Minibinder edits against a Flavobacterium DinB-like protein

A phenylalanine on a target helix lay at the centre of this site, flanked by alanines and leucines, with lysines toward either end. The target was a DinB-like domain-containing protein from Flavobacterium, and the binder had 67 residues. Every structure here was generated by a model, and every effect on binding was computed from those structures, not measured.

Target sequence: MTDLELTLANRKVLYAYLVNYSTEELNTIPPGQSNNLIWNIGHTIVIQQLLVYQLSGNKLLIPAEMVGLYNRGTIPTGTTSEAEIEMIKSLVCNTIEQTSADLAAGKFSNYTTYQTLLGIPLEKVEDAIKFNNFHEALHLAFCLKIKKGLR

Starting binder: MSKEEEALKILEIFSENFSDFFKDFLYYLDNDGDGDDDDDDDEEEDEEAIKIAQLAFFSLVLWVLSR

The predicted pose of the binder on its target:
């Protein structure tokens, strides 16, 4: 299983959450939590784009406004609309499918070295893809905790 | 931080965030299930998510140690 095949597998799980939970449930911040399912999914999409596209000098596949809503350090400040949830549904798997095509096309030949908080340097896009899988899995754990608080 | 220390940190993060899911599963196997009935569709979905997370964490550990 390639690293991007693993990423897409994670995104398919997140897509299932978007389909199987109502707008109200996706927006609910359970007791003891600081965010919700929809924020964690949006955050997963945004961080992958920053690690892979922005740090390689490429245009993001997502609207610039989405970065401001879901970047590191943000929290939900209002109700995410059904229209925004539909946009997130359209991006959650597509961004990884496009990343796979762009990697095969050689789009990521330059990379700005990035020091992670774990002290692990990301020196090329392949490093970022592998580290991103870890980051996406961490937020998957947060989604699992939030889900337990919904039902 | 050495490669070994980096790998241990990743494994600590995995344990901190996923241990409850593994504990619940082991508790269920050790007990007769004297709680609610086995309506476990959410647990099957969670099992797939946990497998994906295991692969992602351990893939990073192996990569860190191989550098």
């Amino acid at each position: 299983m390639t690293d991007l095949e693993l990423t897409l597998a994670n995104r398919k799980v997140l897509y299932a959450y978007l389909v199987n939970y109502s707008t109200e449930e996706l927006n609910t911040i359970p007791p003891g939590q600081s965010n919700n399912l929809i924020w964690n999914i949006g955050h997963t999409i945004v961080i992958q784009q920053l690690l892979v596209y922005q740090l390689s000098g490429n245009k993001l596949l997502i609207p610039a406004e989405m970065v401001g809503l879901y970047n590191r350090g943000t929290i939900p400040t209002g109700t995410t609309s059904e229209a925004e949830i539909e946009m997130i549904k359209s991006l959650v798997c597509n961004t990884i499918e496009q990343t796979s095509a762009d990697l095969a096309a050689g789009k990521f030949s330059n990379y700005t070295t990035y020091q992670t908080l774990l002290g692990i340097p990301l020196e090329k896009v392949e490093d970022a893809i592998k580290f991103n899988n870890f980051h996406e899995a961490l937020h998957l754990a947060f989604c699992l905790k939030i889900k337990k608080g919904l039902r | 931080m050495s490669k070994e220390e980096e790998a241990l940190k990743i494994l600590e993060i995995f344990s901190e965030n996923f241990s409850d899911f593994f504990k619940d599963f082991l508790y269920y196997l050790d007990n007769d299930g004297d709680g609610d009935d086995d309506d476990d569709d959410d647990e099957e979905e969670d099992e797939e998510a946990i497998k994906i997370a295991q692969l992602a964490f351990f893939s990073l550990v192996l990569w860190v140690l191989s550098r």

Binder helices 1 and 3 faced the target, with I10, I13, F57 and L60 gathered around target F134. Edits always refer to the binder. Each mutant was made from, and compared with, the best design so far, called the template.

1. E6I/N17T, both in helix 1, raised predicted affinity. E6 had only grazed the target, whereas I6 packed against target I120, plausibly a better match for that nonpolar side chain. T17 kept the contact with target L138 and added a backbone hydrogen bond to K145. Binder E45 lost its salt bridge to target K147, and I52 its packing on target L6. Neither edit was tested alone, and both entered the template.

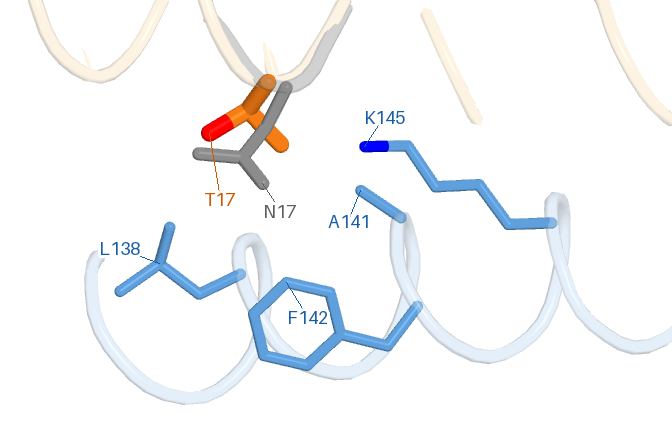
N17T beside target L138, A141, F142 and K145, with the old side chain gray, the new one orange and target residues blue. In every panel, a dashed line is a polar contact in that particular model; the description keeps to bonds found in a majority of the models.

2. E16K/A49G left predicted affinity about level, so the template stayed. In helix 1, K16 lost the glutamate's faint contact with target K145. In helix 3, glycine removed the methyl group that had packed on target L140 and L144. New hydrogen bonds, from binder D42 and D46 to target Y21 and Y17 respectively, may have compensated.

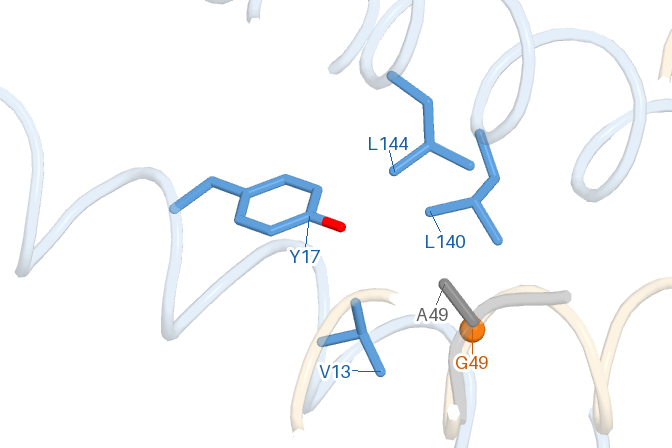
A49G with target V13, Y17, L140 and L144.

3. F18I/W63K was predicted to bind far more weakly. The F18 ring in helix 1 had rested on target A141, which isoleucine scarcely reached. In helix 3, K63 formed a salt bridge with target D127 but gave up the tryptophan's packing on I120. The new charge pair apparently could not make up for removing aromatic surface from both helices.

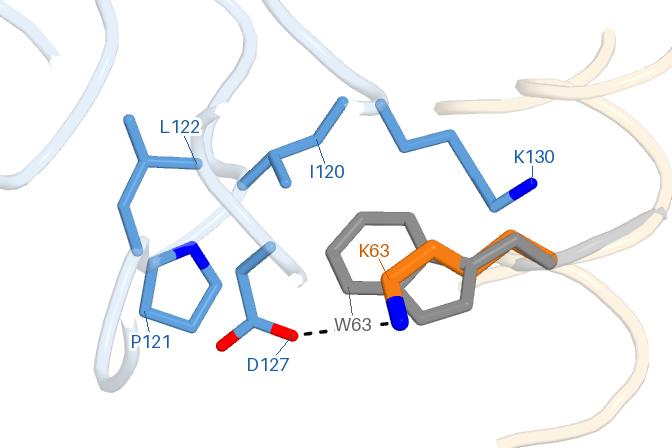
W63K with target I120, P121, L122, D127 and K130.

4. I52M/L60K, both in helix 3, lowered predicted affinity sharply, and the mutant could not be placed reliably on the target. I52 had packed on target A9 and N10, and L60 on K130, F131 and F134. A lysine among those rings and beside another positive charge was a likely liability, though the methionine may have contributed.

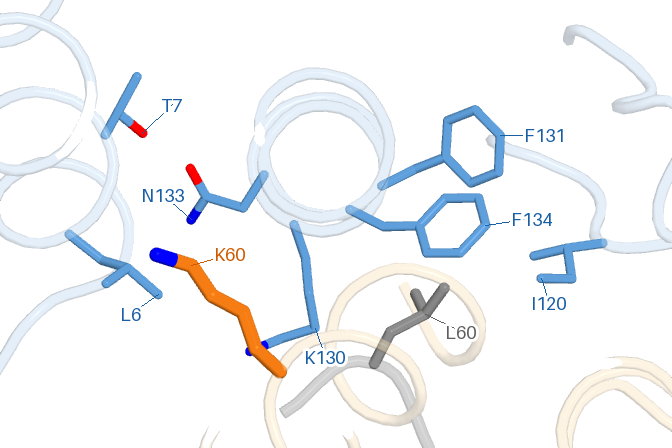
L60K, drawn on the template's pose, with target L6, T7, I120, K130, F131, N133 and F134.

5. K9V/L55I/R67I underperformed badly in silico, with no dependable binding geometry. In the template, K9 of helix 1 lay against target L118, L55 of helix 3 against target L6, and terminal R67 formed salt bridges with target E123 and D127. Isoleucine could not supply that charge, and the β-branched residues at 9 and 55 may have suited their helices less well.

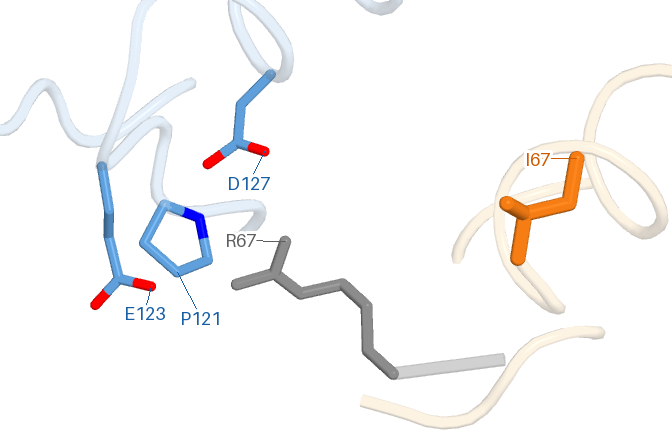
R67I, drawn on the template's pose, with target P121, E123 and D127.

6. With D46Q/I52A/F57W, all in helix 3, predicted affinity was much lower. Neutral Q46 lost the salt bridge to target K147 and most of the contact with L144. A52 was too short to pack on target A9 and N10. W57 kept target F134 and A137 and reached L138, but binder I13 lost F134, perhaps displaced by the larger ring.

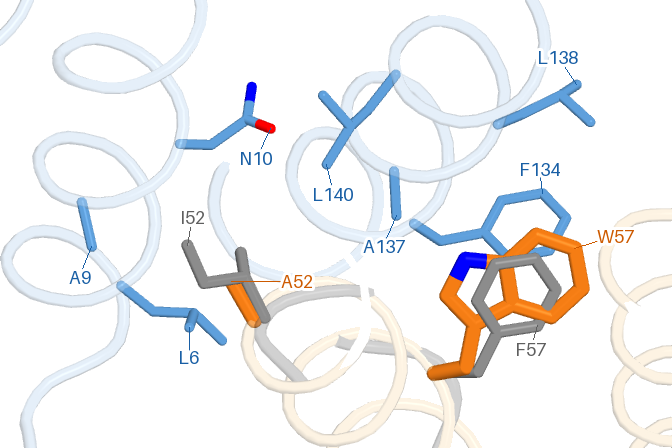
F57W and I52A with target L6, A9, N10, F134, A137, L138 and L140.

7. F21V/L55K made little difference to predicted affinity and was not kept. Valine in helix 1 retained target L144 but no longer reached K145 or K148, while binder D46 gained a salt bridge to K148. K55 still packed on target L6, presumably through its aliphatic stem. Both positions appeared tolerant.

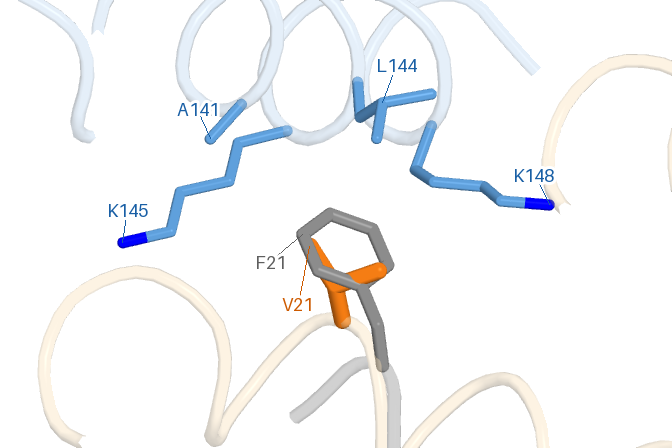
F21V with target A141, L144, K145 and K148.

8. Predicted affinity fell steeply for F18I/A53N. I18 had no lasting contact with the target, leaving A141 without its ring. In helix 3, A53 had packed on target A137, and asparagine instead hydrogen-bonded to that residue's backbone. This second large loss involving F18I suggested that the ring mattered, although a polar group at the snug position 53 could also have been costly.

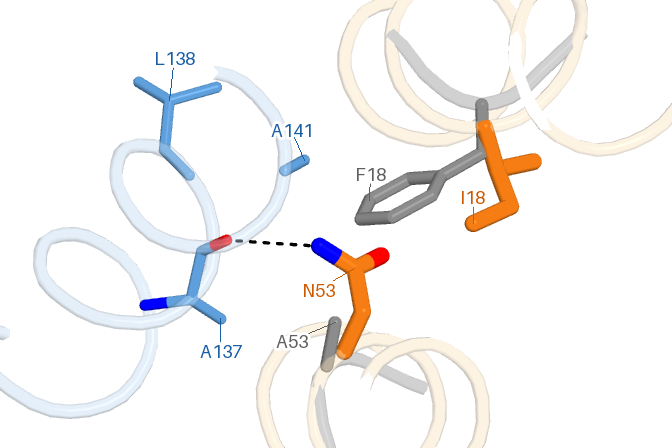
A53N and F18I with target A137, L138 and A141.

9. F57K/R67E was predicted to bind much more weakly, and its placement was uncertain. F57 had covered target F134 and A137, a nonpolar patch poorly suited to lysine. E67 put a negative charge where arginine had paired with target E123 and D127. Either change could have explained the loss.

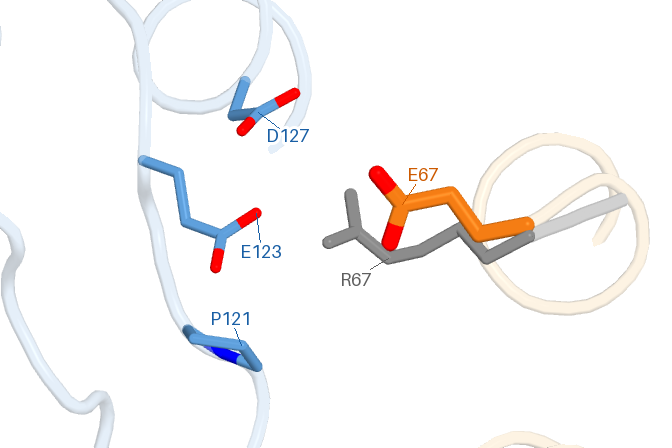
R67E with target P121, E123 and D127.

10. I13L/F21K/A56H underperformed by a wide margin in silico and yielded no trustworthy complex. In the template, I13 of helix 1 touched target F134, and A56 of helix 3 sat against N133, where histidine may have been too bulky. K21 also replaced a ring beside target K145 and K148 with a like charge, a possible problem that the earlier valine had not posed.

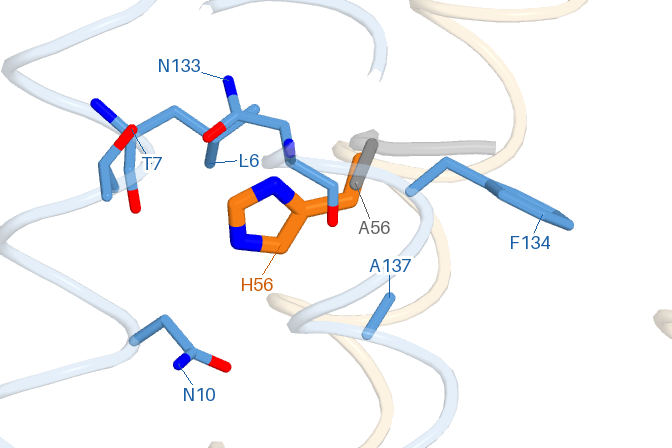
A56H with target L6, T7, N10, N133, F134 and A137.

11. For I6A/A53T, predicted affinity was lower. Alanine only brushed target L118 and I120, giving up the packing introduced in mutant 1. T53 still touched target A137, but binder D24 lost its salt bridge to target K148. The result fitted a need for a sizeable nonpolar residue at 6, without excluding a cost from threonine.

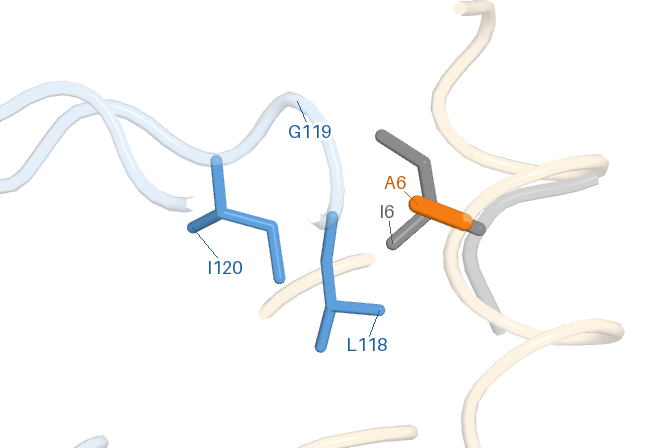
I6A with target L118, G119 and I120.

12. F18Y/D20E/D38E was predicted to bind more tightly. Y18 kept the ring on target A141, extended its packing to A137, and hydrogen-bonded to the backbone of both. Alanines leave the helix backbone accessible, which probably suited the added hydroxyl. E20 in helix 1 just grazed target K145, and loop residue 38 made no stable contact before or after. Elsewhere, binder E45 regained target K147 and I52 regained target L6, while T17 lost its hydrogen bond. Tyrosine was the likeliest contributor, though not isolated, and all three edits entered the template.

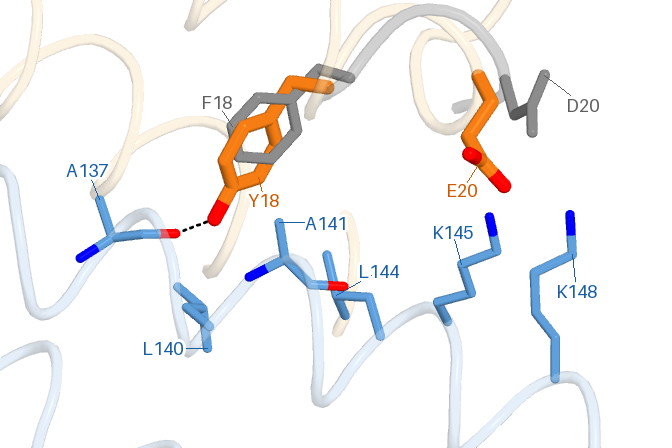
F18Y and D20E with target A137, L140, A141, L144, K145 and K148.

13. Predicted affinity fell with I10T/E20V in helix 1. T10 still touched target F134 but offered the ring a smaller, more polar surface. V20 lost the slight contact with target K145, and binder L60 came away from target K130. Poorer nonpolar packing was a plausible cause.

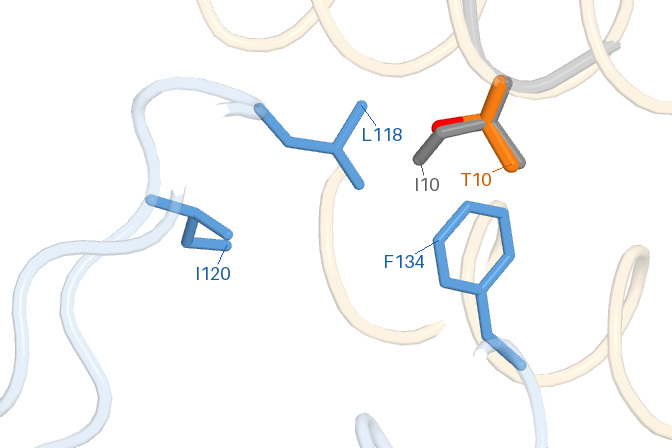
I10T with target L118, I120 and F134.

14. L55Y/L60Y/W63Y, along helix 3, underperformed in silico. Y55 and Y60 kept the leucines' partners, while Y63 gained a hydrogen bond to target D127 and lost I120. Binder I13, I52 and F57 lost their packing on target F134, L6 and L138, respectively, suggesting that the new rings disturbed the surrounding fit.

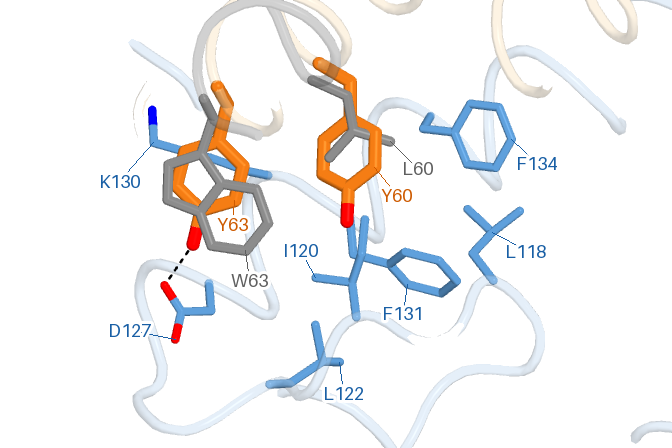
L60Y and W63Y with target L118, I120, L122, D127, K130, F131 and F134.

15. I10L/D46E was predicted to bind more weakly. L10 still packed on target F134. The longer E46 moved its salt bridge from target K147 to K148 and stopped packing on L144. Both edits preserved chemical character, so side-chain shape and reach probably mattered at one or both positions.

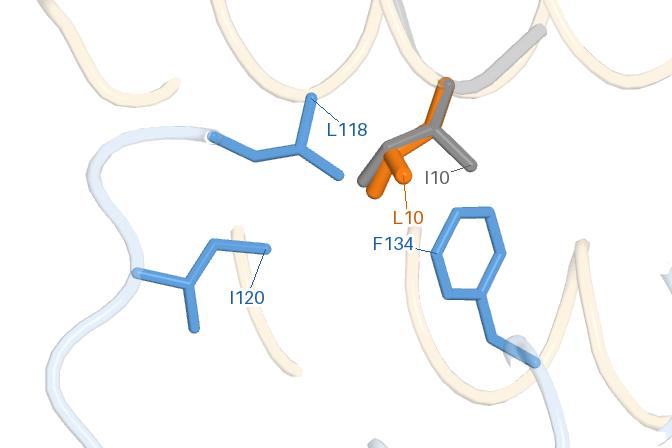
I10L with target L118, I120 and F134.

16. Predicted affinity barely moved with T17A/F22I, and the template stood. In this template T17 only skimmed target L138 and A141, as did alanine. Loop residue 22 had no lasting target contact in either form. The threonine therefore seemed dispensable once Y18 was present.

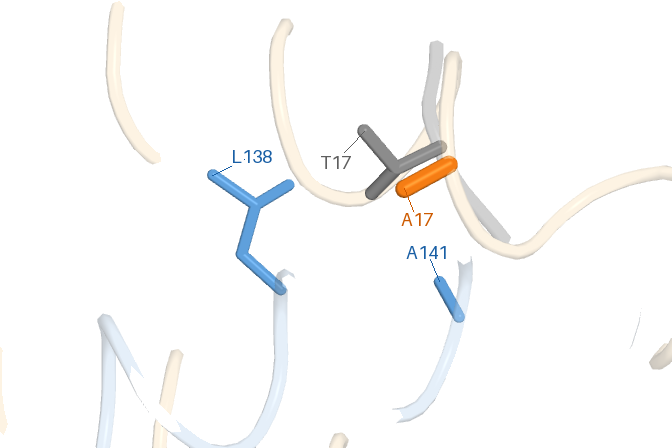
T17A with target L138 and A141.

17. D42E/E48D/A49P, in helix 3, performed much like the template in silico and was not adopted. Residues 42 and 48 had little or no target contact, and P49 packed on target L140 and L144 as alanine had. Binder E45 and D46 both lost their salt bridges to target K147 without an evident penalty, so those exposed pairs may have contributed little.

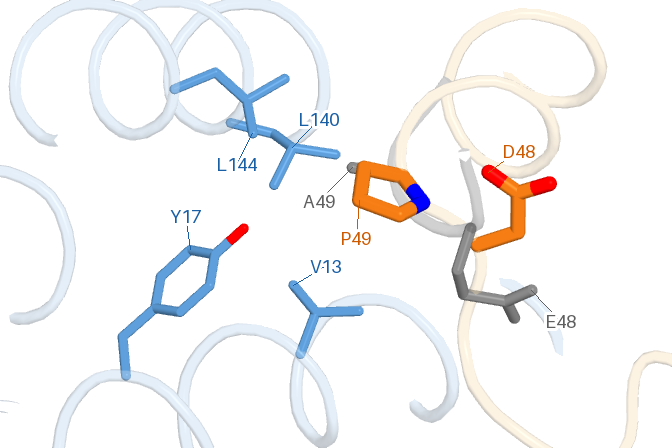
A49P and E48D with target V13, Y17, L140 and L144.

The best design was mutant 12, carrying E6I/N17T/F18Y/D20E/D38E. It was predicted to bind more tightly than the starting binder, with a confidently modelled interface.

Final binder: MSKEEIALKILEIFSETYSEFFKDFLYYLDNDGDGDDEDDDDEEEDEEAIKIAQLAFFSLVLWVLSR

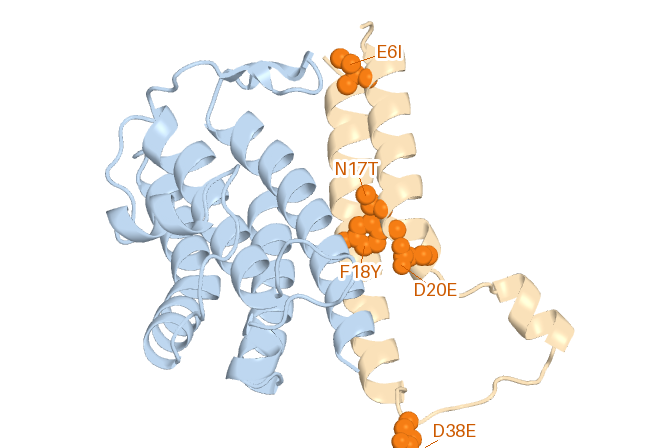
The final complex, with the target pale blue, the binder pale orange and side chains that differ from the start as orange spheres.

The predictions favored a closely fitted nonpolar core around target F134, made by binder I10, I13, F57 and L60. They also favored isoleucine at 6 and tryptophan at 63 against target I120, isoleucine at 52 against target A9 and N10, and an aromatic ring at 18, preferably tyrosine, which could reach the backbone of target A137 and A141. Alanine seemed best kept at 53 and 56, aspartate at 46, and arginine at 67 near target E123 and D127. Binder positions 17, 21, 49 and 55 accepted some substitutions.

Since edits always came in groups, these preferences were inferences. The computed results argued against lysine at 57, 60 or 63, against enlarging residues already fitted into the core, and against trading nonpolar packing for a new hydrogen bond or salt bridge.